Nanobody substitutions against a Picosynechococcus PIN domain protein

Target, a PIN domain protein from unclassified Picosynechococcus: MSQNLFVDTNIFLYRVLKNIKDDPEDFARKKKIATKVTEFENIFISTQVVNEVSANLIKKANFKEVDIRRFTDSLYKHYQIIQIDYDVFLEASHLREKYYFSYWDSLIIASALKVNVELLYSEDMHHGLVVDNQLTIINPFEPSSKL

Starting nanobody, numbered sequentially along the chain: QVQLVESGGGLVQAGDSLRLSCAASGRTSRINIMAWFRQAPGKEREFVAAILVIIETTYYADSVRGRFTISKDNAKNTVNLRMNSLKSEDTAIYYCAATRSLSVFRIAQPGLYQYWGQGTQVTVSS

Co-folded model of the target and the binder:
């Protein structure tokens, strides 16, 4: 259990998108980290991540539907995919009440809690936050963190 | 399965710097967190610093923040502790530790760590 990792959408976007130019040195740094993270052996992602990455590939990388089907197949072969179901929706609602997470973030966090993961990598959530004395949220692109 | 060997300890004056190294060997591919702990005579082993091996995020005890730096050397499979502005209260045996766990919220707890080195003595004299 403690060796499983949950990974959010933006981490995959850095790995799969190749044409961001605003800061190419920072992008290259983040792409290296994202590649290492997404090659970890025991990774969970949610269907929300599948949807968001796929939508970005269509819009920003001009993926055709054959490419999307191949990408989806690759994700299901390499990662454990968590569907957002009734229990996840209810847990997400409780998390929003307790922690004031955004709607979409709460679904990712609830999914990670459901599979008893203790580490979630996400760029856009509160770096270092501990949820329910179980899940630590880490921005993998931050060079250091405070306890 | 995993062997940790510390080096770099010694006797220094207050205000000096010292660099400790921890060489990891064996089945290290599953190690996710490496840390330094220290134990002064008559005291419990206390957390000093830790690093998440893959993403290299670092953590520090409040007593050493700003003075100590933990870093990883991927080429040598080592984790280093650079200790600046040393004080007499830093005198201790320093231990390298490692775990396969991803439980970051327990990172300061000795019980998280599965593998330990033999320790290296650091003595800071006035």
């Amino acid at each position: 259990m403690s060796q499983n990792l949950f990974v959010d959408t933006n981490i995959f976007l850095y790995r799969v998108l190749k044409n961001i130019k605003d800061d190419p040195e920072d992008f290259a740094r983040k792409k290296k980290i994202a590649t290492k993270v997404t090659e970890f052996e025991n990774i969970f992602i949610s269907t929300q991540v599948v949807n968001e990455v796929s939508a970005n590939l269509i819009k920003k990388a001009n993926f055709k539907e054959v490419d999307i089907r191949r990408f989806t197949d690759s994700l299901y072969k390499h990662y454990q995919i968590i569907q957002i179901d009734y229990d996840v929706f209810l847990e997400a609602s409780h998390l929003r009440e307790k922690y004031y997470f955004s709607y979409w973030d709460s679904l990712i966090i609830a999914s990670a809690l459901k599979v008893n993961v203790e580490l979630l990598y996400s760029e856009d959530m509160h770096h270092g936050l501990v949820v329910d004395n179980q899940l630590t949220i880490i921005n993998p692109f931050e060079p250091s963190s405070k306890l | 399965q995993v062997q940790l060997v510390e080096s770099g300890g010694g006797l220094v004056q207050a205000g000096d710097s010292l660099r400790l190294s921890c060489a990891a060997s064996g089945r290290t591919s599953r190690i996710n967190i490496m840390a330094w702990f220290r134990q002064a005579p008559g005291k419990e082993r206390e957390f000093v610093a830790a690093i998440l091996v893959i993403i290299e995020t670092t953590y520090y005890a409040d007593s050493v923040r700003g003075r100590f730096t933990i870093s990883k050397d991927n080429a040598k499979n080592t984790v280093n502790l650079r200790m600046n502005s040393l004080k007499s209260e830093d005198t201790a045996i320093y231990y390298c530790a490692a775990t396969r766990s991803l439980s970051v919220f327990r990172i300061a707890q000795p019980g998280l760590y599965q593998y330990w080195g033999q320790g290296t003595q650091v003595t800071v004299s006035s």

Every structure and outcome here is a model's prediction, and none comes from an experiment.

Step 1. I55V/R100N alters CDR2 and CDR3 of the starting design, which the model cannot place reliably, so the old contacts are unknown. The variant is far more likely to bind, by the model, and becomes the reference. V55 rests against target Y121 and P140, while N100 only grazes target Q3. The smaller valine may fit better, but the two effects cannot be separated.

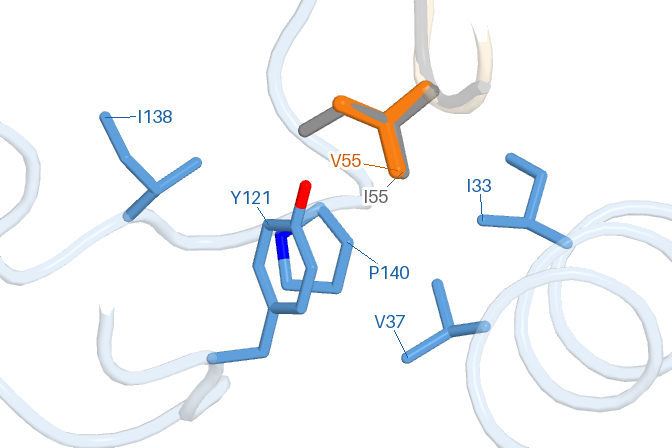
I55V near target I33, Y121 and P140, with the old side chain gray, the new one orange and target residues blue. Only one of the repeated predictions is pictured each time, with dashes for its possible hydrogen bonds; the text goes by what most predictions agree on, which may be fewer bonds.

Step 2. V55Q/T57W replaces V55, beside target Y121 and P140, and T57, which touches target S144 and hydrogen-bonds to the E142 backbone. The pair is predicted to be severely damaging and is dropped. No reliable pose remains, perhaps because glutamine is too polar for the ring surfaces or tryptophan too large.

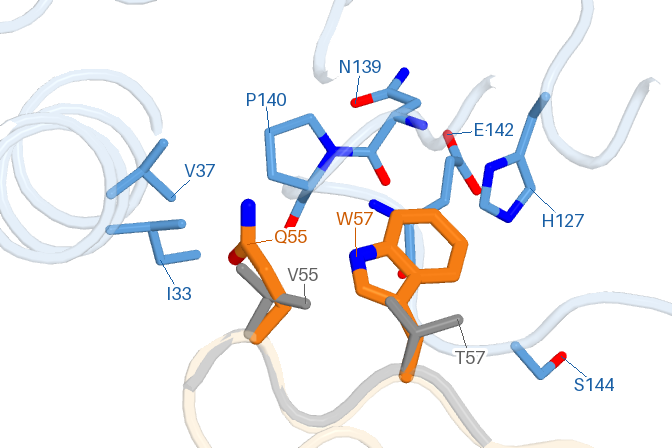
V55Q/T57W overlaid on the reference pose, near target I33, P140, E142 and S144.

Step 3. L102W enlarges a CDR3 leucine nestled among target Q3, L5, F40 and L119. It underperforms badly in silico, and the reference stays. The model loses the pose, suggesting that this mostly hydrophobic site cannot accommodate an indole.

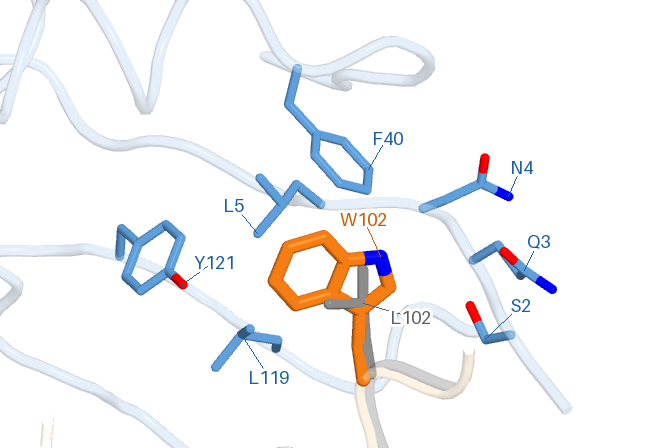
L102W overlaid on the reference pose, among target Q3, L5, F40 and L119.

Step 4. I54L/F105H changes I54, which leans on target K36, and F105, which touches target V130 and N133 and makes a backbone hydrogen bond to T136. This is predicted to be advantageous and becomes the reference. L54 reaches target K36, V37 and F40, adding a backbone hydrogen bond to K36. H105 keeps the V130 and T136 interactions, touches Q134 and hydrogen-bonds to the N133 and Q134 backbone, although binder T57 loses its E142 bond. Wider hydrophobic contact, the polar imidazole or both could explain the gain.

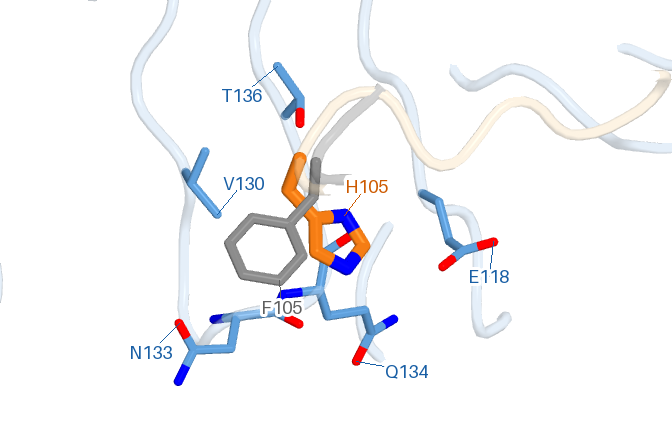
F105H beside target V130, N133, Q134 and T136.

Step 5. N32G removes a CDR1 side chain that only brushes target Q3 and F40. By the model, binding becomes much less likely, so N32 stays. G32 still grazes Q3, and binder A108 loses target L147. These small changes hardly explain the drop; glycine may loosen the loop.

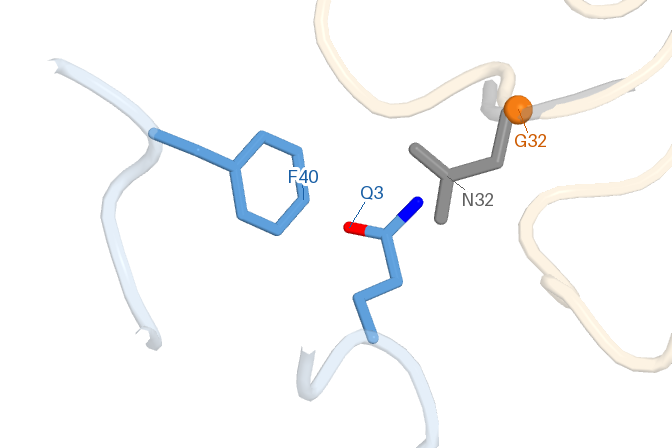
N32G near target Q3 and F40.

Step 6. V55I/S103V restores isoleucine beside target Y121 and P140 and replaces the serine that hydrogen-bonds to target E118. The variant falls far below the reference in silico and is discarded. I55 adds target I33, while V103 touches E118 without bonding. Binder H105 gains a bond to T136 but loses one to Q134, L54 loses its K36 bond, and Y59 leaves K146. Crowding at 55 or the missing hydroxyl at 103 may shift the interface.

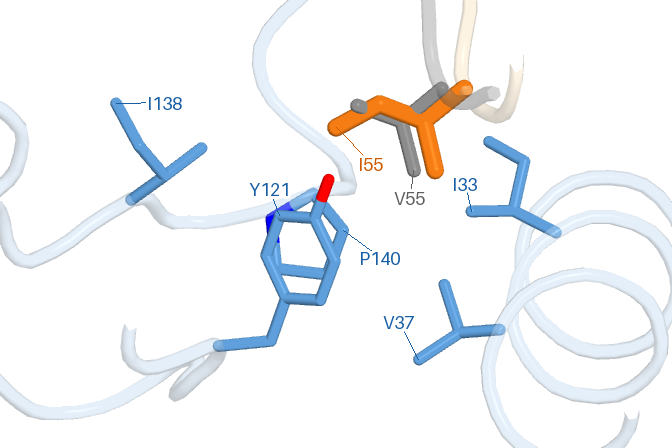
V55I near target I33, Y121 and P140.

Step 7. R30S shortens a CDR1 arginine in faint contact with target M1 and S2. The variant outperforms the reference in silico and replaces it. S30 makes no lasting target contact, so the benefit may come from removing a long, charged side chain near the target's N-terminus.

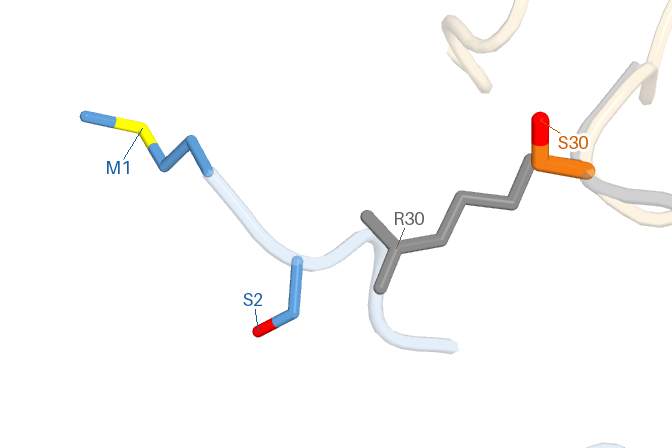
R30S near target M1 and S2.

Step 8. L52F/S103R changes a CDR2 leucine that skims target Y121 and I138, along with the serine bonded to target E118. The prediction is strongly damaging, and neither substitution is kept. No dependable pose emerges. Arginine could in principle pair with glutamate, but either larger side chain may lack room.

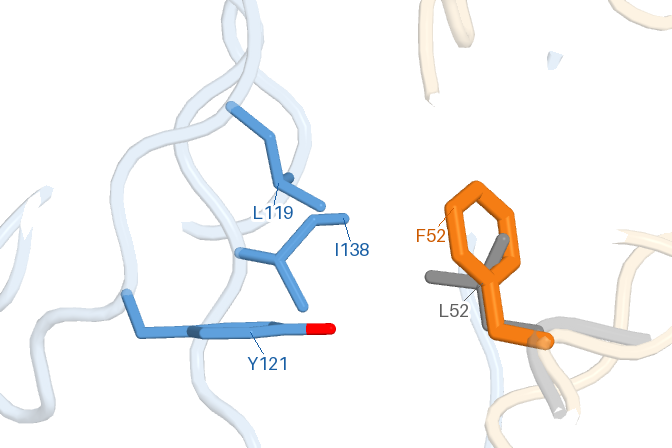
L52F overlaid on the reference pose, near target L119, Y121 and I138.

Step 9. I107L moves the branch point of a CDR3 side chain that lightly touches target L147. The model rates this less likely to bind, and I107 remains. L107 sits more firmly against L147, but binder A108 loses that contact and H105 loses its bond to target Q134. The local gain seems to disturb its neighbors.

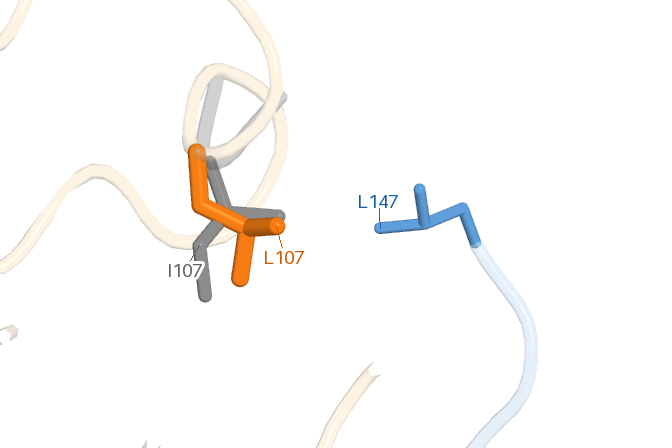
I107L beside target L147.

Step 10. L102H/H105P replaces the leucine among target Q3, L5, F40 and L119 and the histidine bonded to target N133, Q134 and T136. It underperforms by a wide margin in silico and is set aside. The pose is no longer defined. Histidine may be too polar at 102, and proline at 105 lacks both the imidazole and a backbone NH.

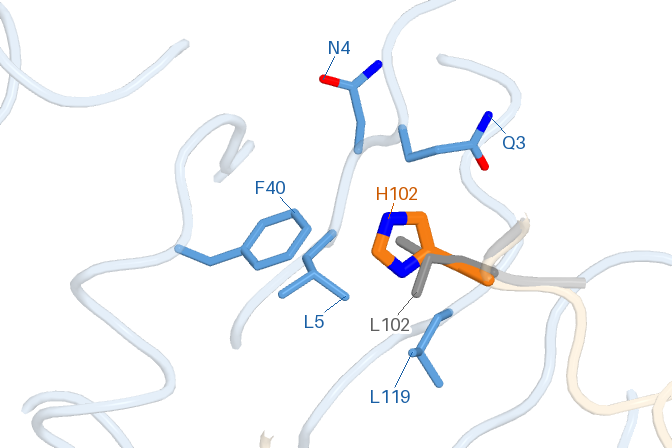
L102H overlaid on the reference pose, among target Q3, L5, F40 and L119.

Step 11. E56Q/Y59W alters CDR2, where E56 forms a salt bridge with target K36 and Y59 lies along target S145, K146 and L147. The pair is predicted to be tolerated, with no clear gain, so the reference stands. Q56 loses the bridge and grazes target P143, while W59 trades K146 for I138. Binder L52 settles against target L119 and Y121, but L54 loses V37 and its K36 bond. Gains and losses may cancel.

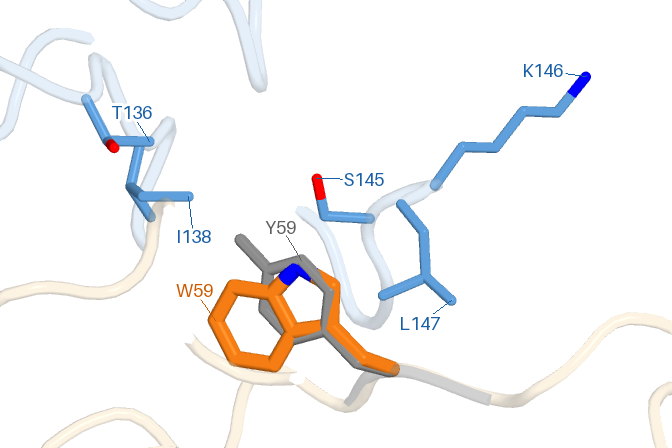
Y59W near target I138, S145, K146 and L147.

Step 12. L54Q/S103Q puts glutamine in place of the leucine against target K36, V37 and F40 and the serine bonded to target E118. Binding is less likely, by the model, and both are rejected. Q54 keeps F40 and adds a bond to the K36 backbone but loses V37; Q103 touches E118 without bonding. The new bond apparently cannot offset these losses.

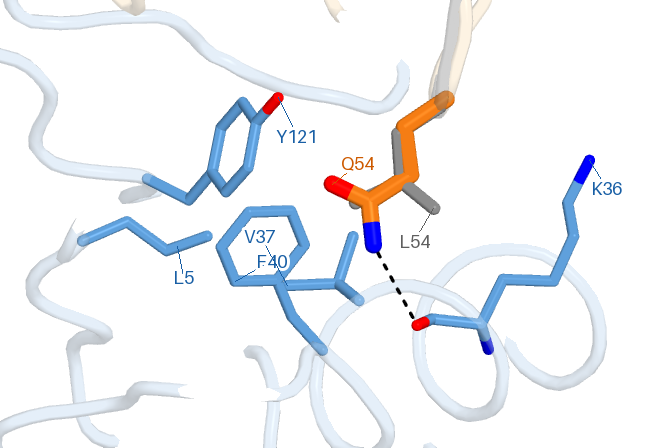
L54Q near target K36, V37 and F40.

Step 13. L102P/V104I changes L102, among target Q3, L5, F40 and L119, and V104, against target L119 and T136. This is predicted to be highly damaging, leaving the reference in place. The model cannot settle on a pose. Proline may distort CDR3 and underfill the leucine's site, or isoleucine may crowd position 104.

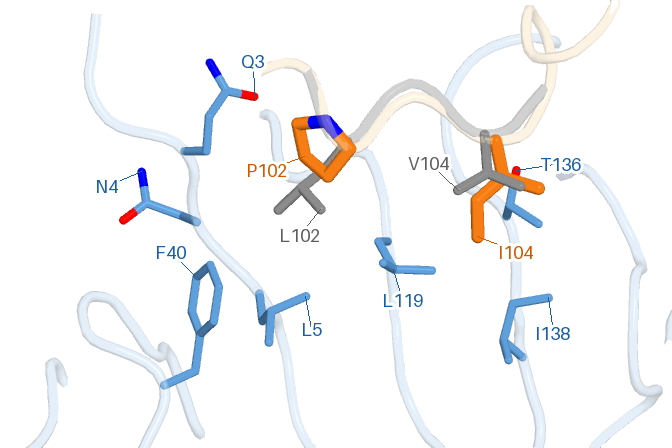
L102P/V104I overlaid on the reference pose, near target L5, F40, L119 and T136.

Step 14. T57V/V104G removes the hydroxyl from T57, which touches target S144, and the side chain from V104, which meets target L119 and T136. In silico it underperforms sharply and is not retained. The placement becomes uncertain. Glycine probably leaves a gap and loosens CDR3, though the lost hydroxyl may also matter.

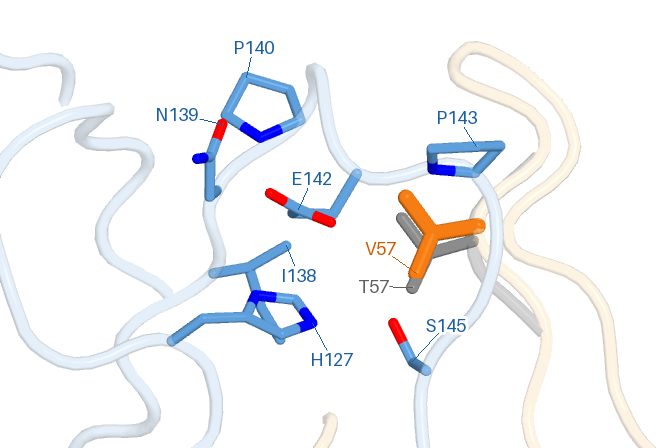
T57V near target P140, E142, P143 and S145.

Step 15. Y59D/L102S replaces the tyrosine along target S145, K146 and L147 and the leucine among target Q3, L5, F40 and L119. The variant is far less likely to bind, by the model, and is dropped. D59 keeps only L147, and S102 bonds to the target S2 backbone but loses L5 and F40. Binder T57 shifts from S144 to L147 and R65 gains K146, while F47 loses L147 and T58 loses its backbone pairing with P143. Reduced hydrophobic contact is a plausible cause.

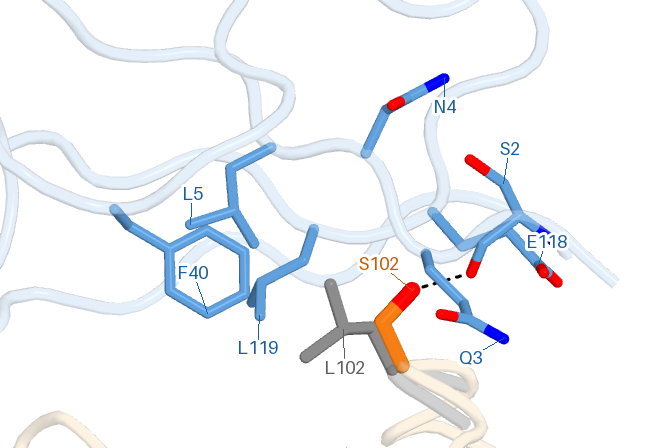
L102S among target S2, Q3, L5, F40 and L119.

The best design is the reference from step 7, carrying R30S/I54L/I55V/R100N/F105H. It has a confidently modelled interface and is predicted to be far more likely to bind than the start.

Final sequence: QVQLVESGGGLVQAGDSLRLSCAASGRTSSINIMAWFRQAPGKEREFVAAILVLVETTYYADSVRGRFTISKDNAKNTVNLRMNSLKSEDTAIYYCAATNSLSVHRIAQPGLYQYWGQGTQVTVSS

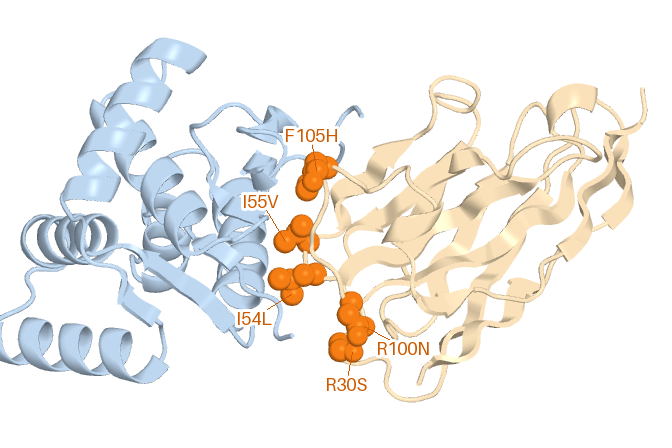
The final complex, with the target pale blue, the binder pale orange and side chains that differ from the start as orange spheres.

The predictions favor medium-sized aliphatic side chains on the target's hydrophobic surface: binder L102 at L5, F40 and L119, V104 at L119 and T136, L54 at V37 and F40, and V55 at Y121 and P140. Around these, they favor binder S103 bonding to target E118 and H105 bonding to the N133 and Q134 backbone. The target's C-terminal tail pairs with the backbone of binder T58 and meets F47, T57, Y59 and A108. An aromatic residue appears to suit position 59, and the salt bridge from binder E56 to target K36 may be dispensable.

In the binder, the model also prefers serine to arginine at 30, asparagine to glycine at 32 and isoleucine to leucine at 107. It disfavors tryptophan at 102, and every variant that puts a polar residue or proline there, replaces S103 or resizes V104, although those were tested only in pairs.